# Meeting a Tyrosine Between Opposite Charges: A Nanobody on a Head-Tail Adaptor

How does a small protein grip a surface that is greasy in one spot and charged in the next? The target here is a head-tail adaptor, a protein that helps join a virus's head to its tail. The site centers on Y28, an aromatic residue with F6 and P56 nearby. Around it lie positively charged R26 and negatively charged D60 and D61. A binder has to cover the greasy part without leaving the charges unanswered.

The binder is a nanobody, a single antibody domain that makes contact mostly through three loops, CDR1 to CDR3. Residues are numbered sequentially along each chain shown, not by an antibody scheme. Every structure and every verdict on binding below is computed; none has been measured.

The target sequence: MREYTFSEIVELIRVDEATGEETQRRSYAEIASVRGSETYQAMTVGLKPELMIVLPDWYDDYHGEKRLIYSGNEYRVLRAYKTEDLRAELTVYRLRPGVSDSDTFL

The starting nanobody: QVQLVESGGGLVQVGGSLRLSCVVSGSTFDGAAIGWYRQAPGKRREMVADIADPSDTFYAGSVKGRFTISRDNAKKTSYLQMNNVKPEDTGVYYCRLLRSGVYWGQGTQVTVSS

Predicted complex (target, then binder):
Amino acid sequence: MREYTFSEIVELIRVDEATGEETQRRSYAEIASVRGSETYQAMTVGLKPELMIVLPDWYDDYHGEKRLIYSGNEYRVLRAYKTEDLRAELTVYRLRPGVSDSDTFL
Amino acid sequence: QVQLVESGGGLVQVGGSLRLSCVVSGSTFDGAAIGWYRQAPGKRREMVADIADPSDTFYAGSVKGRFTISRDNAKKTSYLQMNNVKPEDTGVYYCRLLRSGVYWGQGTQVTVSS
Repeated sequence: MREYTFSEIVELIRVDEATGEETQRRSYAEIASVRGSETYQAMTVGLKPELMIVLPDWYDDYHGEKRLIYSGNEYRVLRAYKTEDLRAELTVYRLRPGVSDSDTFL
Repeated sequence: QVQLVESGGGLVQVGGSLRLSCVVSGSTFDGAAIGWYRQAPGKRREMVADIADPSDTFYAGSVKGRFTISRDNAKKTSYLQMNNVKPEDTGVYYCRLLRSGVYWGQGTQVTVSS
């Protein structure tokens, strides 16, 4: 039986489009494998999803951020999905140093 | 059943101090992360502070240096010490227990008066 423990931590990054100001929020998370269909779809646009990050509550733990930091690496959110249990499933790919937001999609 | 009960809210003057408590029953407390959130009128509920164990704490930037979160596992209680309070600290304060699921208390009102 699959059960989440939410023992990992992510820093969610929100950028104000009008001002460019960044804010960070901490959330607990569970790390899981990317679903196969999402990997295939992302690769058609040149992205390789690396992880699925599960947050405990869609409304309180995910505010639509498109960037996050996990284990010292910055990731971009390719897809965010609200589960029936009201969790947030984030499919993410790694943002390499020097790669700008304009070089990737979501 | 899991129950979280906040207490210690009330009226406090700007620059003053207040200590909130959250007592957990009906669940294992050790090893579970516990956090304090607040919701001001017209705003989204936001994390204020969080503690997984005594050496693993986190604070929102707006309260860092003024608030201190702690926990007493023997009493299944978390505390939020609020010092040098500001008008923007006004709101309903909730504790949250995170295990395999999310559990919330009923909230306690904090009102900062000038």

In the starting model, binder residues D50 and D56 (CDR2) form salt bridges with target R26, while R45 (framework) and R96 (CDR3) pair with D60 and D61. L98 (CDR3) packs against F6, Y28 and P56. Each mutant below is compared with the running best, which changes only when a mutant is predicted to beat it.

## D50L/R96Y/L98T

Is this binder improved by D50L/R96Y/L98T? D50 pairs with target R26 and also hydrogen-bonds to and packs on Y28. R96 pairs with D61, and L98 covers F6, Y28 and P56.

It appears not; predicted binding worsens by a large margin, and the starting design remains the running best. The model finds no trustworthy placement for the new side chains, so there are no new contacts to read. Two charged partners and a greasy one vanish together, which probably hurts, but the shares can't be separated.

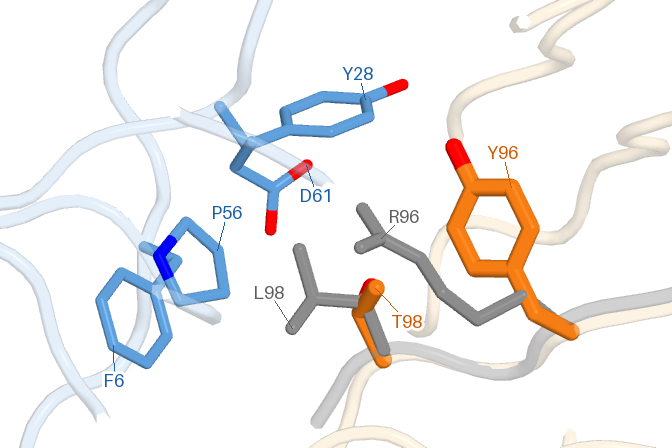
L98T and R96Y laid onto the earlier design's pose, near target F6, Y28, P56 and D61; old side chains are gray, new ones orange, target residues blue. In every panel, a dashed line is a polar contact in that particular model; the discussion ignores those that don't recur across predictions.

## D56N

Choose one label for D56N: beneficial, detrimental, or neutral. The aspartate sits in CDR2 and forms a salt bridge with target R26.

Neutral, by prediction, so the running best stays put. N56 has only slight contact with R26, and the neighboring D50 loses its own salt bridge to R26 as well. Asparagine has no charge to offer an arginine, yet the ranking holds, which suggests that these pairings add little here.

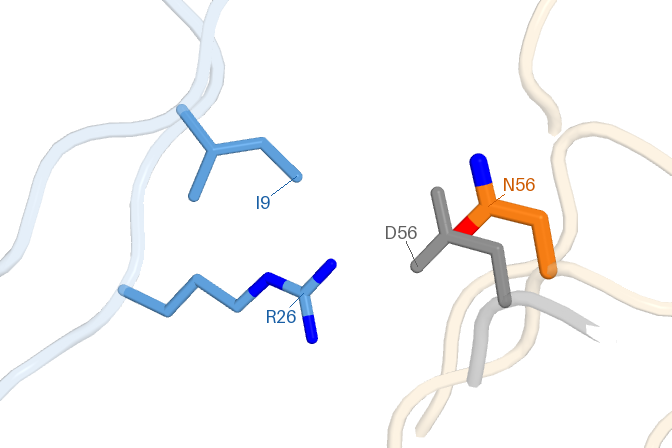
D56N beside target residues I9 and R26.

## D56E

I'd be much obliged if you could tell me whether D56E improves the affinity of this binder for the target. The starting point is again D56 with its salt bridge to R26; glutamate keeps the negative charge on a longer side chain.

Yes, predicted affinity improves, and D56E becomes the running best. Oddly, E56 shows no lasting contact with the target in this model. The contacts don't explain the gain.

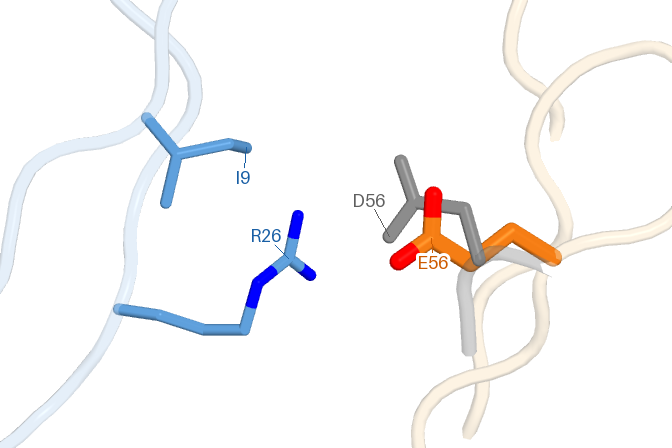
D56E beside target residues I9 and R26.

## L98N

How would L98N change the interaction with the target? L98, in CDR3, packs against F6, Y28 and P56, the greasy part of the site.

It would weaken it greatly, according to the prediction, and the substitution is dropped. The mutant gives no pose reliable enough to show what N98 touches. As this is a single substitution, the loss belongs to position 98: a polar amide is likely a poor replacement for leucine against such greasy neighbors.

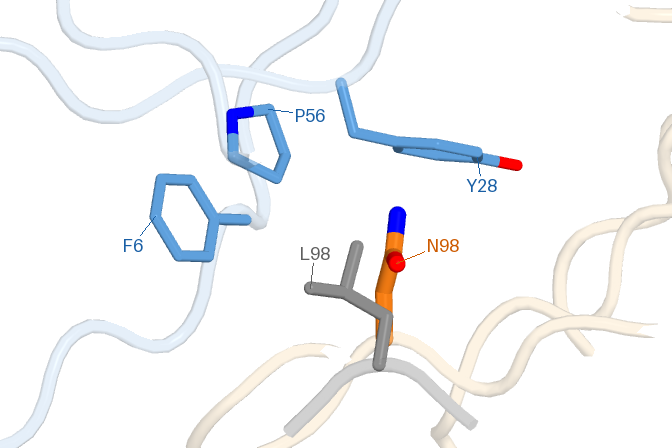
L98N facing target residues F6, Y28 and P56.

## I51V/F58I/S100G

Claim: the I51V/F58I/S100G variant is a better binder than the running best. Agree or disagree? In CDR2, I51 has no lasting contact and F58 packs on target R26. In CDR3, S100 packs on E3 and makes a backbone hydrogen bond to R87.

Disagree; it's predicted to be about equal, and the running best is kept. The pose shifts. I58 now packs on I9, R26, S27 and Y28, and V51 lightly touches Y28. G100 keeps the backbone bond but loses E3, while L98 loses its packing on Y28. Gains and losses may simply offset each other.

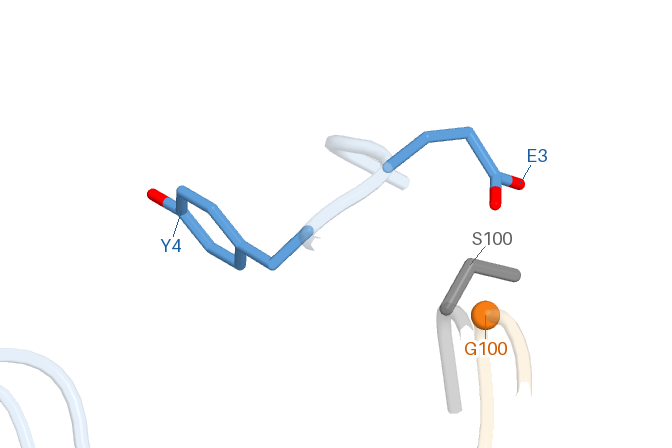
S100G near target residues E3 and Y4.

## D30S/A52E/D53N

I only have budget for variants that improve binding. Does D30S/A52E/D53N qualify? D30 (CDR1) and D53 (CDR2) have no lasting target contact, and A52 (CDR2) only grazes Y28.

It doesn't; predicted binding goes down sharply, and the running best is unchanged. The pose shifts, yet S30 and N53 still touch nothing steadily, and E52 still only grazes Y28. These contacts don't account for so large a drop, nor do they show which substitution is to blame.

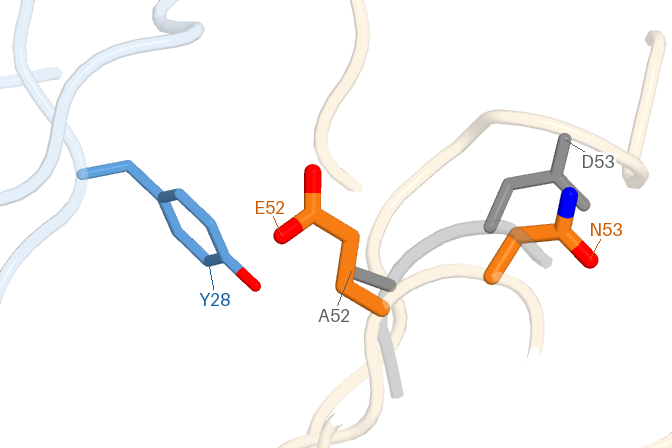
A52E and D53N near target residue Y28.

## I51V/F58I/R99K

Is this binder improved by I51V/F58I/R99K? The first two substitutions return, now joined by one at R99 in CDR3, which makes slight contact with Y4, T5 and F6. F58 still packs only on R26, and I51 on nothing steady.

It appears so: the prediction favors this mutant, which becomes the running best. I58 again spreads over I9, R26, S27 and Y28, A52 now packs on Y28, and K99 lies close to R87. The compact, greasy isoleucine probably suits this mixed patch, but the credit belongs to the trio.

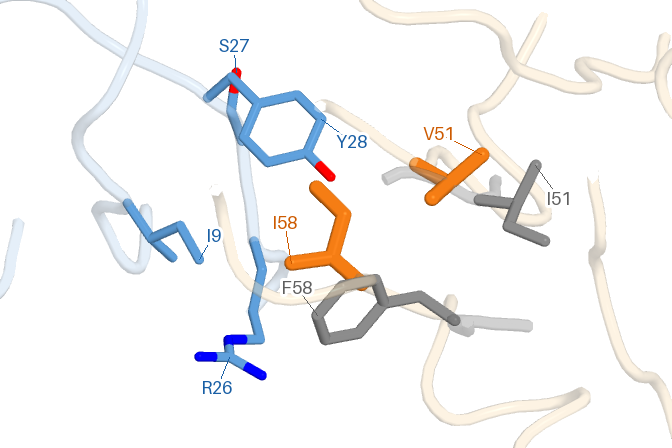
F58I and I51V near target residues I9, R26, S27 and Y28.

## E56N/K99R/S100G

Choose one label for E56N/K99R/S100G: beneficial, detrimental, or neutral. In the running best, E56 now packs on I9, forms a salt bridge with R26 and makes a backbone hydrogen bond to Y28. K99 is close to R87, and S100 bonds to R87 through its backbone.

Detrimental, and heavily so by prediction; the running best stands. N56 keeps I9 and the backbone bond but loses the salt bridge. S55 loses a hydrogen bond to the backbone of S7 and its packing on Y28. R99 slightly touches E3, and G100 keeps its bond. The missing charge opposite R26 may contribute, though three substitutions share the blame.

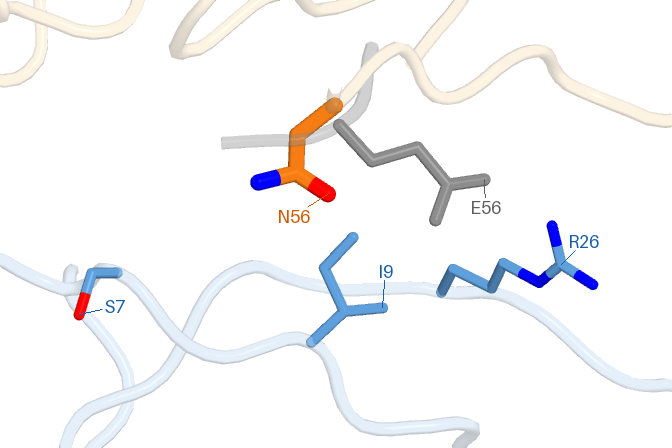
E56N near target residues S7, I9 and R26.

## A33V/V51T/S100Y

I'd be much obliged if you could tell me whether A33V/V51T/S100Y improves the affinity of this binder for the target. A33 (CDR1) packs on Y28, V51 touches it lightly, and S100 holds R87 through its backbone.

No, predicted affinity drops a long way, and nothing is carried forward. V33 and T51 touch Y28 much as before. Y100 packs on E3 and bonds backbone to backbone with Y4, but the bond to R87 is gone, as are the contacts of S55 with S7 and Y28. The much larger tyrosine may be disturbing the loop; the group doesn't prove it.

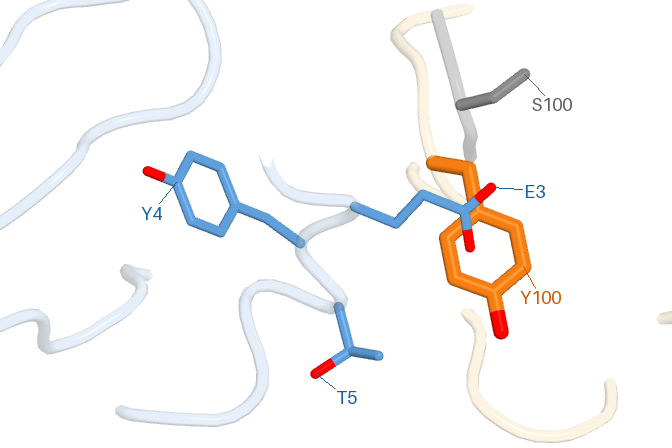
S100Y near target residues E3, Y4 and T5.

## A52F/E56N/S100G

How would A52F/E56N/S100G change the interaction with the target? A52 packs on Y28 and makes a backbone hydrogen bond to it. E56 packs on I9, pairs with R26 and bonds to Y28 through its backbone, while S100 has its backbone bond to R87.

It would strengthen it, the prediction says, and this mutant becomes the running best. F52 packs on F6, S7 and Y28 and keeps the backbone bond. The N56 side chain bonds to the backbone of S7, replacing the salt bridge, and L98 regains Y28. An aromatic ring plausibly suits F6 and Y28, but the three substitutions arrive together.

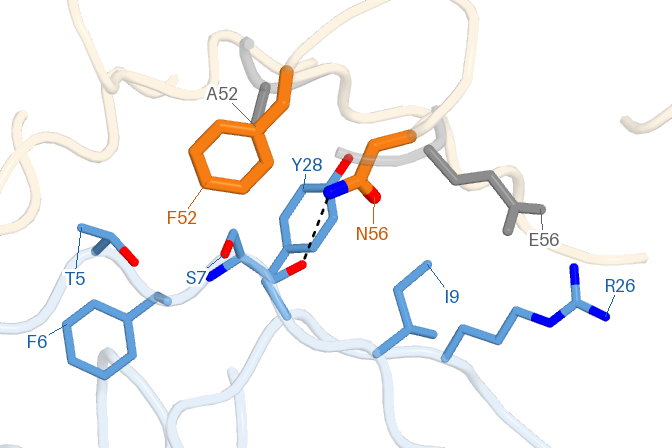
A52F and E56N near target residues T5, F6, S7, I9, R26 and Y28.

## T57I/L98Y/G100Q

Claim: the T57I/L98Y/G100Q variant is a better binder than the running best. Agree or disagree? T57 (CDR2) brushes Y28, L98 packs on F6, Y28 and P56, and G100 bonds to R87 through its backbone.

Disagree; it's predicted to bind far worse, so the running best remains. No dependable pose emerges for any of the three new residues. Tyrosine is bulkier than leucine and carries a polar group, which may not fit L98's place, but the other two substitutions could matter too.

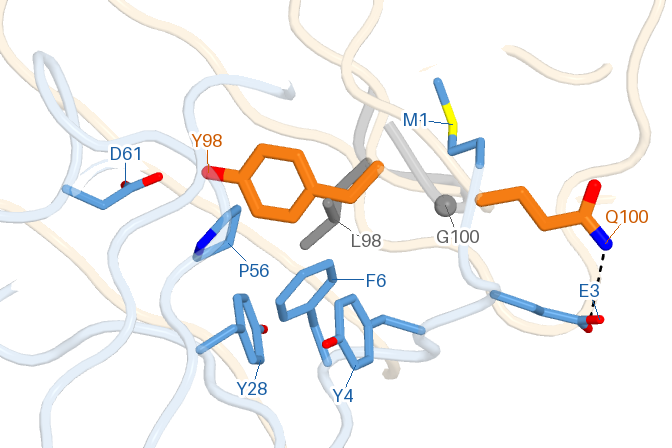
L98Y and G100Q near target residues E3, Y4, F6, Y28 and P56.

## A33Y

I only have budget for variants that improve binding. Does A33Y qualify? The small A33 packs on Y28, next to the territory F52 now covers.

It doesn't; predicted binding falls steeply, and alanine stays. Y33 actually gains contacts: it packs on T5, F6 and Y28 and hydrogen-bonds to the backbone of T5 and F6. But F52 loses F6, S7 and its backbone bond to Y28. The large newcomer is probably crowding out a better partner.

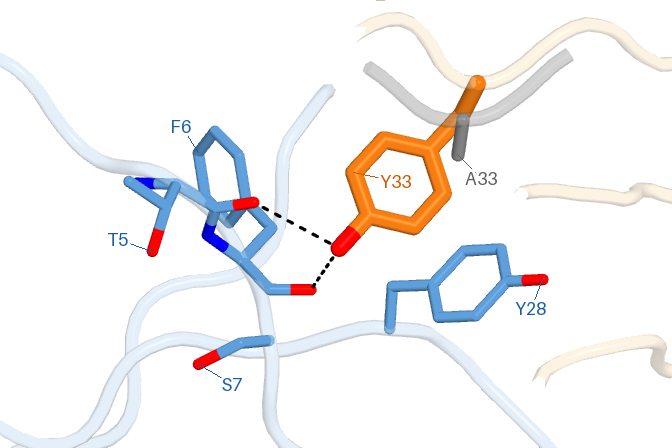
A33Y near target residues T5, F6, S7 and Y28.

## D50I

Is this binder improved by D50I? In the running best, D50 packs on Y28 and makes a backbone hydrogen bond to it.

It appears not; predicted binding worsens greatly, and D50 is retained. The model offers no credible pose for I50. With only one substitution made, the loss traces to this position, and the likely reason is that a greasy side chain can't replace aspartate's charge and polarity.

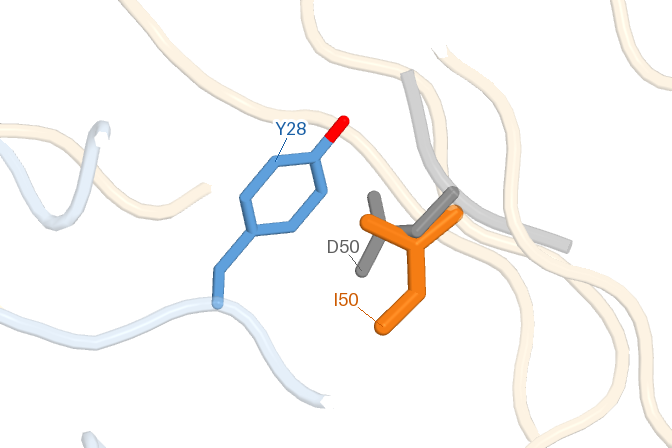
D50I near target residue Y28.

## F52L

Choose one label for F52L: beneficial, detrimental, or neutral. F52 packs on F6, S7 and Y28, with a backbone hydrogen bond to Y28.

Detrimental, by prediction, though this drop is plain rather than drastic; F52 stays in the running best. L52 keeps S7, Y28 and the backbone bond but loses F6. N56 gains packing on I9 and gives up its bond to S7. Leucine is greasy but has no aromatic ring, which probably explains part of the loss.

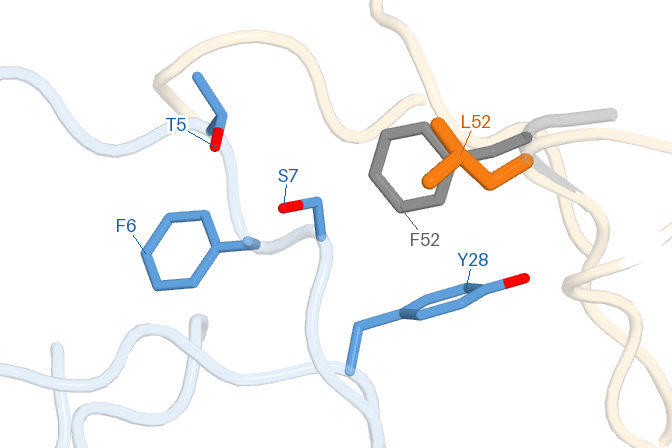
F52L near target residues T5, F6, S7 and Y28.

## D50E/I58P/V102Y

I'd be much obliged if you could tell me whether D50E/I58P/V102Y improves the affinity of this binder for the target. D50 contacts Y28, I58 packs on I9, R26, S27 and Y28, and V102 (CDR3) packs on P56.

No, predicted affinity drops severely, and the running best is untouched. None of the new residues has a pose worth interpreting. All three positions carry contacts, and each changes size or shape, so the disruption is unsurprising but can't be assigned.

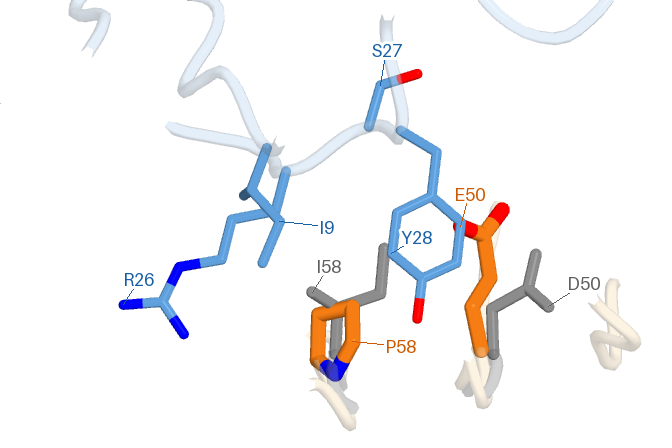
I58P and D50E laid onto the earlier design's pose, near target residues I9, R26, S27 and Y28.

## I58L/R96M/L98Q

How would I58L/R96M/L98Q change the interaction with the target? I58 covers I9, R26, S27 and Y28, R96 forms a salt bridge with D61, and L98 packs on F6, Y28 and P56.

It would weaken it badly, by prediction, and the running best holds. The new contacts can't be read with any confidence. R96M removes the charge facing D61 and L98Q puts a polar group among greasy ones, so either could be costly; I58L is the mildest change of the three.

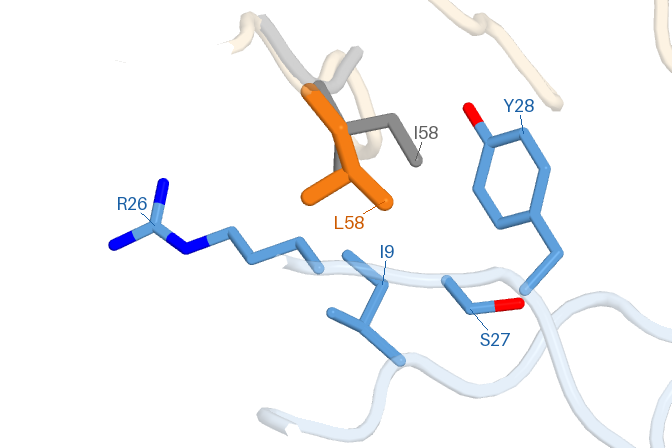
I58L laid onto the earlier design's pose, near target residues I9, R26, S27 and Y28.

## I58Y

Claim: the I58Y variant is a better binder than the running best. Agree or disagree? I58 packs on I9, R26, S27 and Y28.

Disagree; it's predicted to bind much worse, and isoleucine stays. Y58 packs only on R26, just as the original F58 did. F52 loses F6 and its backbone bond to Y28, while D50 trades its backbone bond to Y28 for a side-chain one. The bulkier ring probably fits poorly beside F52.

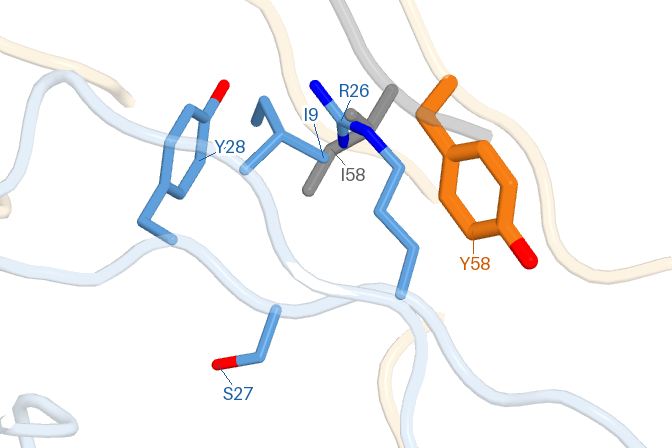
I58Y near target residues I9, R26, S27 and Y28.

## N56L/I58D/L98D

I only have budget for variants that improve binding. Does N56L/I58D/L98D qualify? N56 bonds to the backbone of S7 through its side chain and to Y28 through its backbone. I58 and L98 provide greasy packing on either side of the site.

It doesn't; predicted binding goes down drastically, and the running best is unchanged. No pose is firm enough to show new contacts. Two greasy residues become charged while a polar one becomes greasy, a likely mismatch, though the blame stays shared.

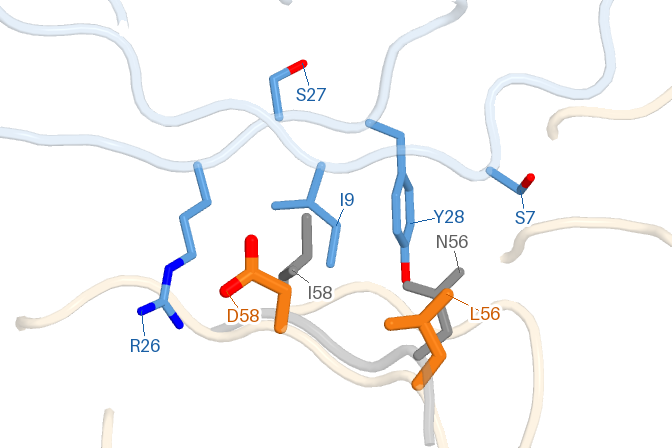
I58D and N56L laid onto the earlier design's pose, near target residues S7, I9, R26, S27 and Y28.

## The best design overall

The mutant that introduced A52F/E56N/S100G finishes as the overall best, predicted to bind far better than the start. Relative to that start it carries I51V, A52F, D56N, F58I, R99K and S100G.

The final nanobody: QVQLVESGGGLVQVGGSLRLSCVVSGSTFDGAAIGWYRQAPGKRREMVADVFDPSNTIYAGSVKGRFTISRDNAKKTSYLQMNNVKPEDTGVYYCRLLKGGVYWGQGTQVTVSS

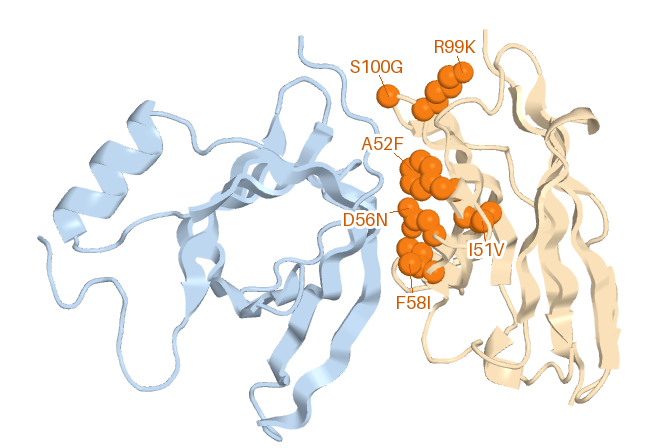
The whole final complex, target pale blue and binder pale orange, with the side chains that differ from the start shown as orange spheres.

## What this target wants from a binder

The predictions favor a greasy center. Position 98 wants leucine against F6, Y28 and P56: asparagine alone is very costly there, and threonine, tyrosine, glutamine and aspartate appear only in failing groups. Position 52 favors phenylalanine over leucine. Position 58 favors isoleucine over tyrosine; its advantage over the original phenylalanine is likely but was never tested alone.

Small matters too. Alanine at 33 leaves room for F52, and tyrosine there costs more than its new contacts repay. At 100, glycine sits in the best design and keeps the backbone bond to R87, while tyrosine and glutamine appear only in failing groups.

Among polar positions, D50 is worth keeping, since isoleucine alone is predicted to do great harm. Arginine at 96 suits D61, though its replacements were tested only in company. Position 56 depends on its surroundings: asparagine matches aspartate in the start, glutamate beats it, and asparagine returns in the best design beside F52.

What to avoid, then, is polarity at 98, bulk at 33 and any trade of D50 for a greasy residue. R45 facing D60 was never varied, so its value remains an open question, as does K64, whose positive charge lies close to R26 and might be worth changing.